# An antibody Fv against a PepSY domain protein

The target, a PepSY domain-containing protein from Alphaproteobacteria: MTRILALALALALPATAFASSDDYGLTTERMTEIRTKLTAEGYEVRKIEMEDGMIEAYVLKDGQRLEIYLDAALNVVRTKVDD

The starting Fv: VH: EVKLEESGGGLVQPGGSMKLSCVASGFTFSLYLMNWVRQSPEKGLDWVAEIRTKPNNYVTHYAESVKGRFTISRDDSKNSVYLQMNNLRPEDTGIYYCTPENDGLDYWGQGTLVTVSA VL: DVVMTQTPLSLPVSLGDQASISCRSSQSLNDRFANKNRHWFLQKPGQSPKLLIYKISNRASGVPERFSGSGSGTDFTLKISRVEAEDLGVYFCSQLGWDSITFGGGTKLEIK

The predicted pose of the binder on its target:
């Protein structure tokens, strides 16, 4: 019945037009979770930030410099070469 | 709370060797690239070396001024990063800091002083 | 190799003055990672450097609102709207690249 109630209510602004830098919650714990996931997938994580409403990770894999975009559930939605 | 404790500095003659250590806590050390940065009154802040993480095979990079003389290494099981310094020169004198690569290097220890003097 | 040109090297002020410190990076504007990773530090005597501004314009925790950062192209600037005694010290700019870190030469903010 009651689920992830607290986080769901934080999305009163679904278009993120008025979201502050804190609205997407890149806490230390969240950033560690993202780094742990990407490290387990073979990436070296250099930086994590919010970009255009998504989580953006600057990473290295097999000598390639990449930008990985993740949704709030940490699914990869786009990968872009940074070179 | 993030802590970084550098040690191993001291007085050394030109041409000598010294090994610095840094023990880290308060974060998952193995996930972060580590740097050594040094500071002297004459040259200010001066990046020395980096060591990457396991997914990138612990690749290292060095400033040109130390390449071939210094070796950075890490031991993730001990939350530690090291700097082996060989063939030391007076211009290597300074306070040496270890720092994780995190949003602007906002975690610095107290540093350890290296003095290279005849 | 990236060169950071920081000016001025010494900035004498009276308390209450505005102060402005500039850095220019030789790094290409096409390097999106490096362009985002430009920072400012303050070092007071006997202390480790402390982060003031990260990613060009974001104040670090506990940094007063009188500090602001801005940037355009290869240039970025730190401004202090009203200098206080606790602001005195040496300011450093920096840029984090993929394979290295580059620091500016420092600016000593001191009383005239």
């Amino acid at each position: 019945m009651t689920r992830i109630l607290a986080l769901a209510l934080a999305l009163a602004l679904p278009a993120t037009a008025f979201a502050s830098s804190d609205d997407y919650g890149l806490t230390t714990e969240r950033m560690t979770e993202i780094r742990t996931k990407l490290t387990a997938e073979g990436y070296e994580v250099r930086k994590i930030e919010m970009e255009d409403g998504m989580i953006e990770a600057y990473v290295l894999k097999d000598g390639q410099r990449l930008e990985i975009y993740l949704d709030a559930a940490l699914n990869v939605v786009r990968t872009k070469v940074d070179d | 709370e993030v802590k970084l404790e550098e040690s191993g500095g001291g007085l050394v003659q030109p041409g000598g060797s010294m090994k610095l250590s840094c023990v880290a806590s308060g974060f998952t050390f193995s996930l972060y690239l580590m740097n050594w940065v040094r500071q002297s009154p004459e040259k200010g802040l001066d990046w020395v070396a980096e060591i990457r993480t396991k997914p990138n095979n612990y690749v290292t990079h060095y400033a040109e001024s130390v390449k071939g003389r210094f070796t950075i290494s890490r031991d993730d099981s001990k939350n530690s990063v090291y700097l082996q310094m060989n063939n030391l020169r007076p211009e290597d004198t300074g306070i040496y800091y270890c720092t994780p690569e995190n949003d602007g290097l906002d975690y610095w220890g107290q540093g350890t002083l290296v003095t290279v003097s005849a | 190799d990236v060169v950071m040109t920081q000016t001025p090297l010494s900035l004498p002020v009276s308390l209450g003055d505005q102060a402005s410190i500039s850095c220019r990076s030789s790094q290409s504007l096409n390097d999106r990672f490096a362009n985002k990773n430009r920072h400012w530090f303050l070092q007071k005597p006997g202390q480790s450097p402390k982060l003031l501004i990260y990613k060009i314009s974001n104040r670090a925790s506990g940094v007063p609102e009188r500090f602001s950062g801005s940037g355009s192209g290869t240039d970025f600037t730190l401004k202090i709207s009203r200098v206080e005694a606790e602001d005195l010290g040496v300011y450093f700019c920096s840029q984090l690249g993929w394979d290295s870190i580059t620091f500016g030469g420092g600016t000593k903010l001191e009383i005239k």

Residues are numbered sequentially along each chain, not by an antibody scheme. Binder residues are labelled heavy or light; the others belong to the target. All structures and outcomes here are predicted, not measured.

The site spans a helix, bearing Arg35 and Thr39, and a neighbouring sheet. The heavy chain meets the helix and the sheet's Glu44 and Arg46. The light chain covers Arg46, Lys47, Tyr58 and an acidic patch of Glu49, Glu51, Glu56 and Glu67. Each variant is built on and compared with the reference, the best design so far.

## The helix and the sheet face

Heavy Leu31, in CDR-H1, rests against Arg35 and Thr39. If heavy Leu31Ala is applied, binding is predicted to go down. No reliable pose emerges, but a methyl group is probably too short to cover this helical surface.

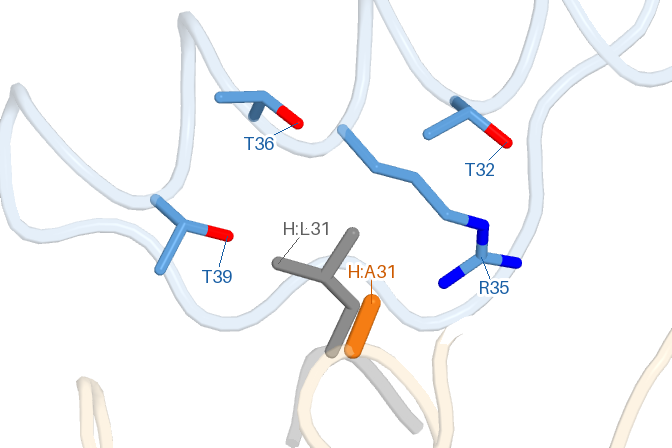
Heavy Leu31Ala near Arg35 and Thr39, with the old side chain gray, the new one orange and target residues blue. The close-ups each come from a single predicted structure, whose polar contacts are dashed; the text counts only contacts that most of the models share.

Light Trp98, in CDR-L3, lies against Arg46, Tyr58, Val59, Leu60, Arg65 and Asp82, hydrogen bonding to the first and last. The light Trp98Glu variant performs far worse than the reference in prediction. Its placement is uncertain; glutamate presumably cannot replace the broad ring and would bring negative charge near Asp82.

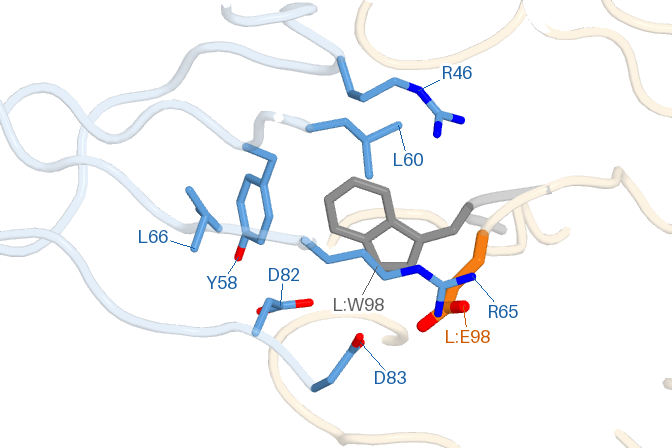
Light Trp98Glu among Arg46, Tyr58, Leu60, Arg65 and Asp82.

Heavy Leu31Ser + light Arg32Ile changes the helix contact and a CDR-L1 arginine that pairs with Glu51, Glu56 and Glu67 and hydrogen bonds to Tyr58. The predicted effect is to reduce binding. The model settles on no dependable pose, and lost packing, lost charge or both could be responsible.

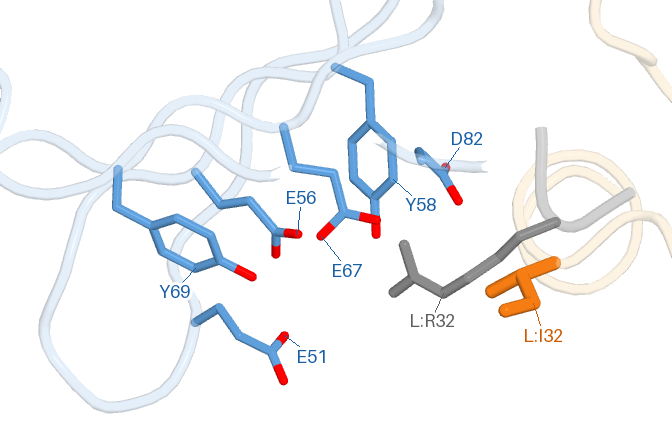
Light Arg32Ile near Glu51, Glu56, Tyr58 and Glu67.

## The heavy-chain loops and their neighbours

Heavy Phe29Leu + Gly104Asp alters two residues with no steady target contact. Carrying both, the binder is expected to attach more firmly, and it becomes the reference. The pose shifts: heavy Asp104, in CDR-H3, forms a salt bridge with Lys47 and touches Tyr24, while heavy Leu31 gains a backbone hydrogen bond to Arg35. Heavy Leu29 stays out of contact. The new charge pair may help, but this variant does not isolate it.

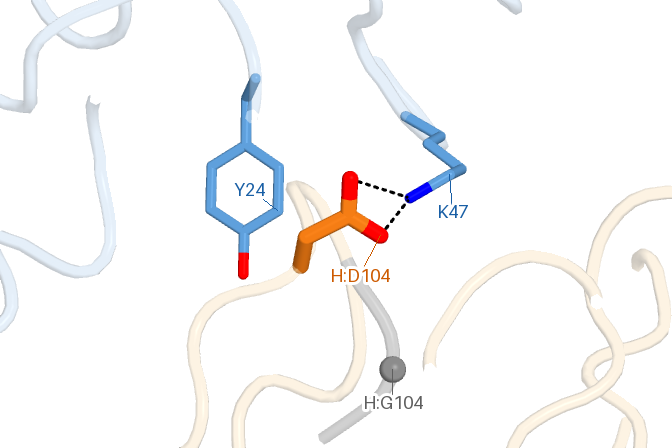
Heavy Gly104Asp with Tyr24 and Lys47.

Heavy Leu31Asp + Asn102Tyr replaces the helix-packing leucine and an asparagine that grazes Arg35 and Arg46. In this model, the pair leaves the binder much worse at binding. Heavy Asp31 has no steady partner, heavy Tyr102 only brushes Lys47, and the shifted pose loses heavy Thr53's hydrogen bonds to Glu44. Aspartate may suit Arg35 in charge yet lack the nonpolar surface needed here.

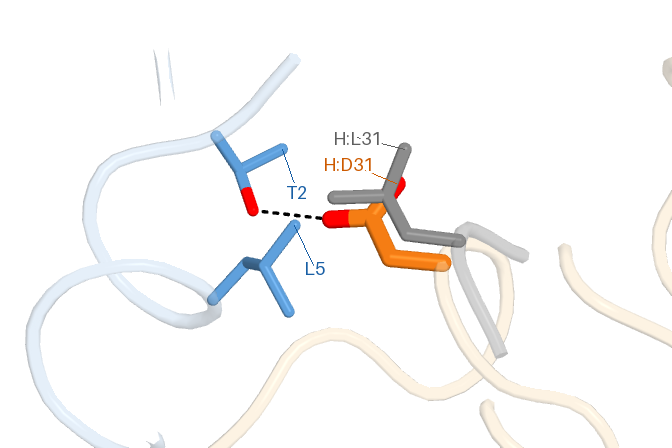
Heavy Leu31Asp with Thr2 and Leu5.

Heavy Leu31Asn + light Ala60Tyr + light Gly97Thr changes the same leucine, an alanine skimming Asp23, and a glycine whose backbone bonds to Arg46. Adding these should make predicted binding much weaker. Light Thr97 keeps its bond and light Tyr60 finds no partner. Heavy Asn31 bonds to Thr32 in a shifted pose, so lost helix packing is again a suspect.

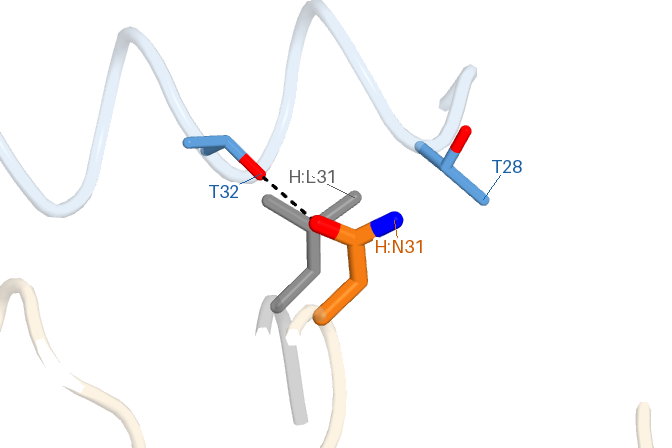
Heavy Leu31Asn with Thr28 and Thr32.

Heavy Leu31Phe + Thr53Asn + Asn102Ser alters the helix contact, the CDR-H2 threonine bonded to Glu44, and the lightly engaged asparagine. With these applied, computed binding falls sharply. No trustworthy pose results, so ring bulk at the helix cannot be separated from disruption at Glu44.

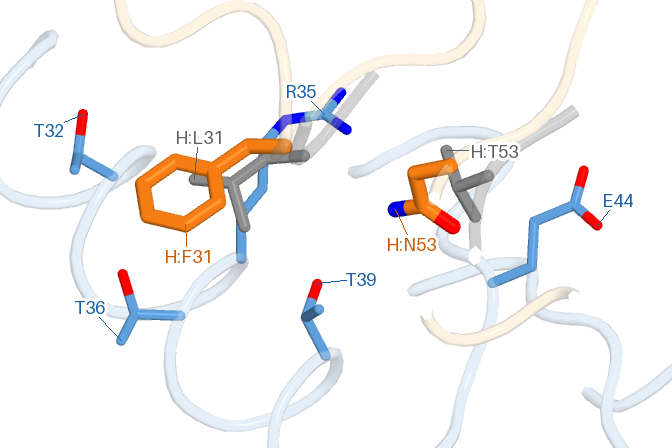
Heavy Leu31Phe + Thr53Asn near Arg35, Thr39 and Glu44.

Heavy Pro55 sits on Thr39, Tyr43 and Glu44; light Phe33 on Arg46, Lys47 and Tyr58; and light Asp99 pairs with Arg65. The heavy Pro55His + light Phe33Leu + light Asp99Leu variant is predicted to perform far below the reference. Light Leu33 keeps the same neighbours, but light Leu99 forfeits the salt bridge. Heavy His55 touches Thr39 and Gly42, and heavy Thr53 loses its Glu44 bonds as the pose moves, suggesting that CDR-H2 is unseated.

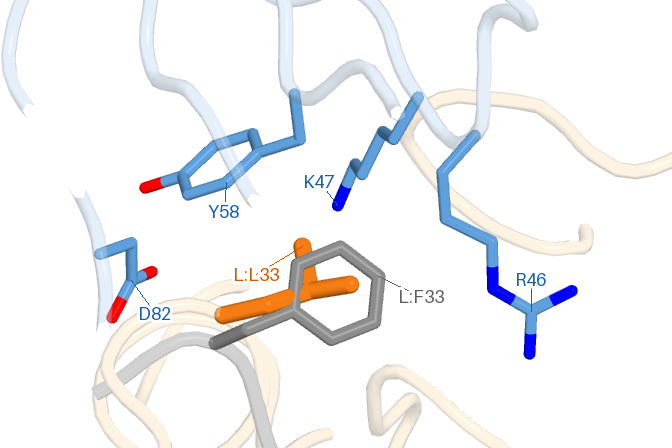
Light Phe33Leu beside Arg46, Lys47 and Tyr58.

Heavy Leu31Ile + Pro55Lys replaces two residues that both touch Thr39. The modelled effect is a large reduction in binding. Without a credible pose the cause is open, although branching near the backbone and loss of proline's rigidity could each disturb the fit.

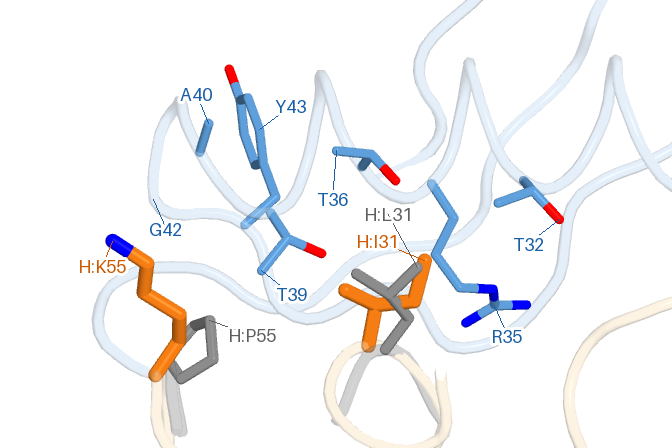
Heavy Leu31Ile + Pro55Lys near Arg35, Thr39 and Tyr43.

## The acidic patch and the surroundings of Arg46

Light Lys36, in CDR-L1, pairs with Glu49, Glu51 and Glu56 and hydrogen bonds to Tyr58. Carrying light Lys36Arg, the binder is predicted to hold more firmly, and this variant becomes the reference. In a shifted pose, the arginine keeps only the Glu49 and Glu51 bridges and approaches the like-charged Lys47. Its broad guanidinium group suits clustered carboxylates, but the contacts alone do not explain the gain.

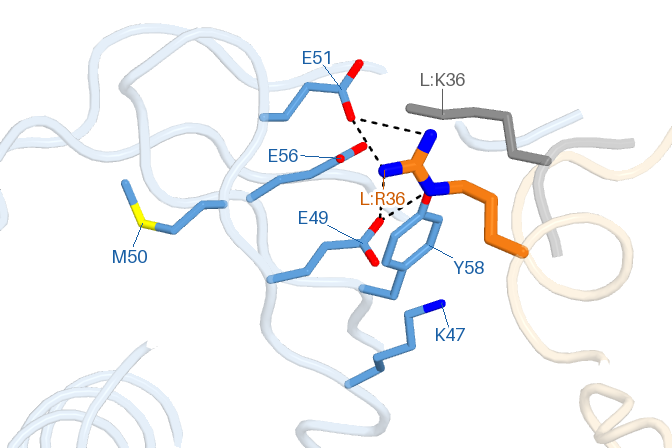
Light Lys36Arg among Lys47, Glu49, Glu51, Glu56 and Tyr58.

Heavy Tyr32 packs against Arg35, heavy Arg52 pairs with Glu44 while lying near Arg46, and light Ala34 makes no steady contact. In this model, heavy Tyr32Phe + heavy Arg52Gly + light Ala34Ile appears to improve binding, and all three are carried forward. Heavy Phe32 retains its packing, heavy Gly52 scarcely reaches Glu44, and light Ile34 stays clear. The pose adjusts, and heavy Glu101 now packs against its salt-bridge partner Arg46. Relief of repulsion near Arg46 may outweigh the lost Glu44 bridge, though no mutation can be credited alone.

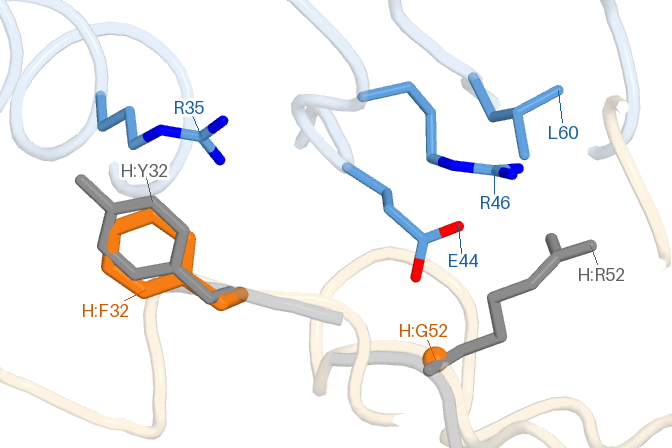
Heavy Arg52Gly + Tyr32Phe with Arg35, Glu44 and Arg46.

Heavy Asp104 now only grazes Met31 and Lys47, while light Gly97 bonds to Arg46 and light Asp99 to Arg65. Adding heavy Asp104Thr + light Gly97Thr + light Asp99Ala should leave predicted binding about the same, so the reference stands. All three contacts fade or vanish, suggesting that they are dispensable in this background.

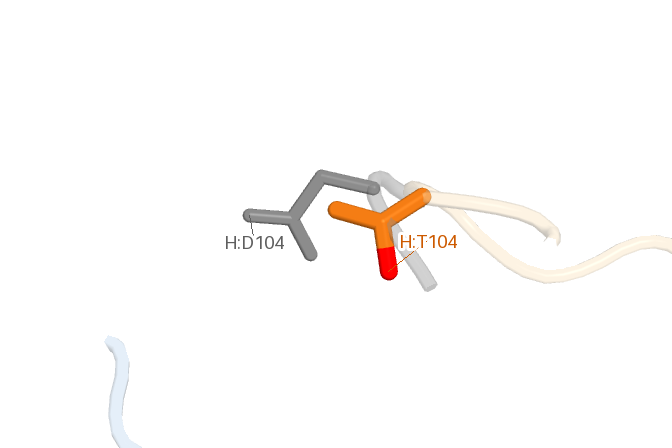
Heavy Asp104Thr, with no target residue close enough to draw.

## Around Glu44 and across both chains

Heavy Thr53 hydrogen bonds to Glu44 through both backbone and side chain. If heavy Thr53Pro is applied, binding is expected to drop steeply. The proline merely brushes Arg35, and the binder shifts, pulling heavy Leu31 off Arg35 and Thr39. Proline has neither an amide hydrogen nor a hydroxyl, so it likely removes an anchor that positions both loops.

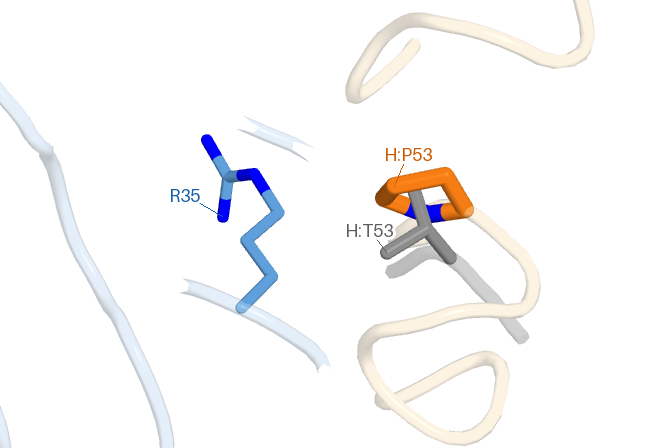
Heavy Thr53Pro with Arg35.

Heavy Leu33 and heavy Glu101 both contact Arg46, the latter through a salt bridge, and light Asp99 pairs with Arg65. The heavy Leu33Tyr + heavy Glu101Val + light Asp99Glu variant performs far worse in the prediction. Heavy Tyr33 reaches Glu44 and Arg46, and light Glu99 keeps its bridge, but heavy Val101 loses contact. Losing that charge partner may be costly, even though heavy Glu50 now pairs with Arg46; tyrosine's bulk could also contribute.

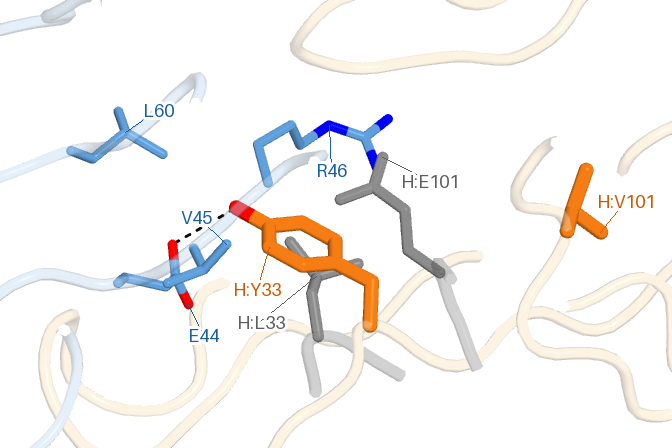
Heavy Leu33Tyr + Glu101Val near Glu44, Arg46 and Leu60.

Heavy Leu29Phe + Asn56Ser restores a noncontacting starting residue and shortens a side chain that touches and hydrogen bonds to Glu44. The computed effect on binding is essentially nil, and the reference is retained. Serine makes the same contacts, so either small polar residue seems adequate.

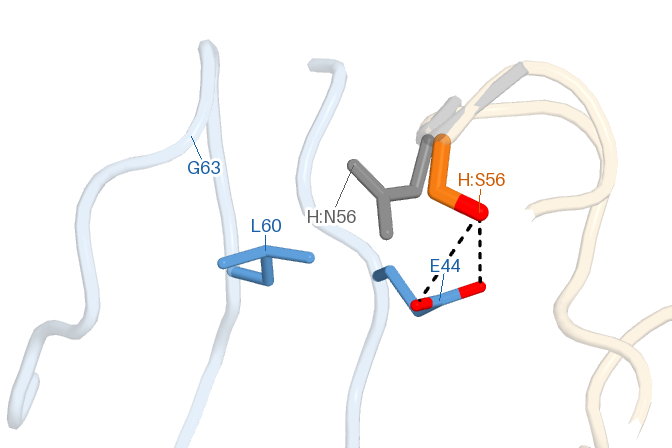
Heavy Asn56Ser near Glu44 and Leu60.

Heavy Leu31Ile + light Arg32Lys changes the leucine on Arg35 and Thr39 and the arginine spanning Glu51, Glu56, Glu67 and Tyr58. Carrying these, the binder is predicted to attach much less firmly. The isoleucine keeps its packing but loses the backbone bond to Arg35. The lysine keeps its salt bridges but bonds to Tyr69 instead of Tyr58, and light Arg36 also leaves Tyr58. Precise shape may matter beyond charge and hydrophobicity.

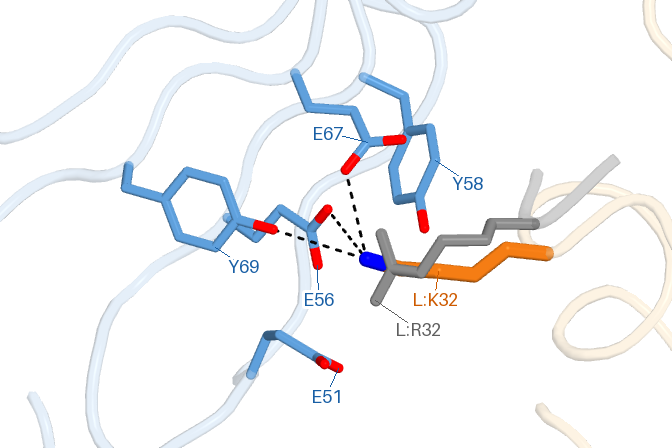
Light Arg32Lys among Glu51, Glu56, Tyr58, Glu67 and Tyr69.

## The interface as a whole

The best design combines heavy Phe29Leu + Tyr32Phe + Arg52Gly + Gly104Asp with light Ala34Ile + Lys36Arg. It is predicted to bind far better than the starting Fv, with a confidently modelled interface.

Its sequence: VH: EVKLEESGGGLVQPGGSMKLSCVASGFTLSLFLMNWVRQSPEKGLDWVAEIGTKPNNYVTHYAESVKGRFTISRDDSKNSVYLQMNNLRPEDTGIYYCTPENDDLDYWGQGTLVTVSA VL: DVVMTQTPLSLPVSLGDQASISCRSSQSLNDRFINRNRHWFLQKPGQSPKLLIYKISNRASGVPERFSGSGSGTDFTLKISRVEAEDLGVYFCSQLGWDSITFGGGTKLEIK

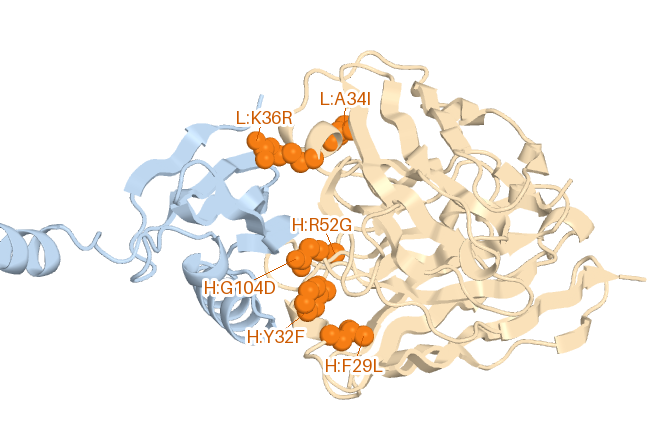
The final complex, with the target pale blue, the binder pale orange and side chains that differ from the start as orange spheres.

On the helix, the predictions favor leucine at heavy 31, where every variant carrying a replacement fares worse, with an aromatic ring at heavy 32. The unmutated heavy Asp103 also pairs with Arg35 in the final model. At Glu44 they favor the hydrogen bonds of heavy Thr53, supported by heavy Pro55 and a small polar residue at heavy 56.

Arg46 is best surrounded by light Trp98, light Phe33, heavy Leu33 and the acidic heavy Glu101, probably without a positive neighbour at heavy 52. The acidic patch suits arginines at light 32 and 36. Heavy 29 and 104 and light 97 and 99 appear more tolerant. The clearest things to avoid are shrinking heavy Leu31, placing proline at heavy 53 and trading light Trp98 for an acid; the other preferences rest largely on combined mutations.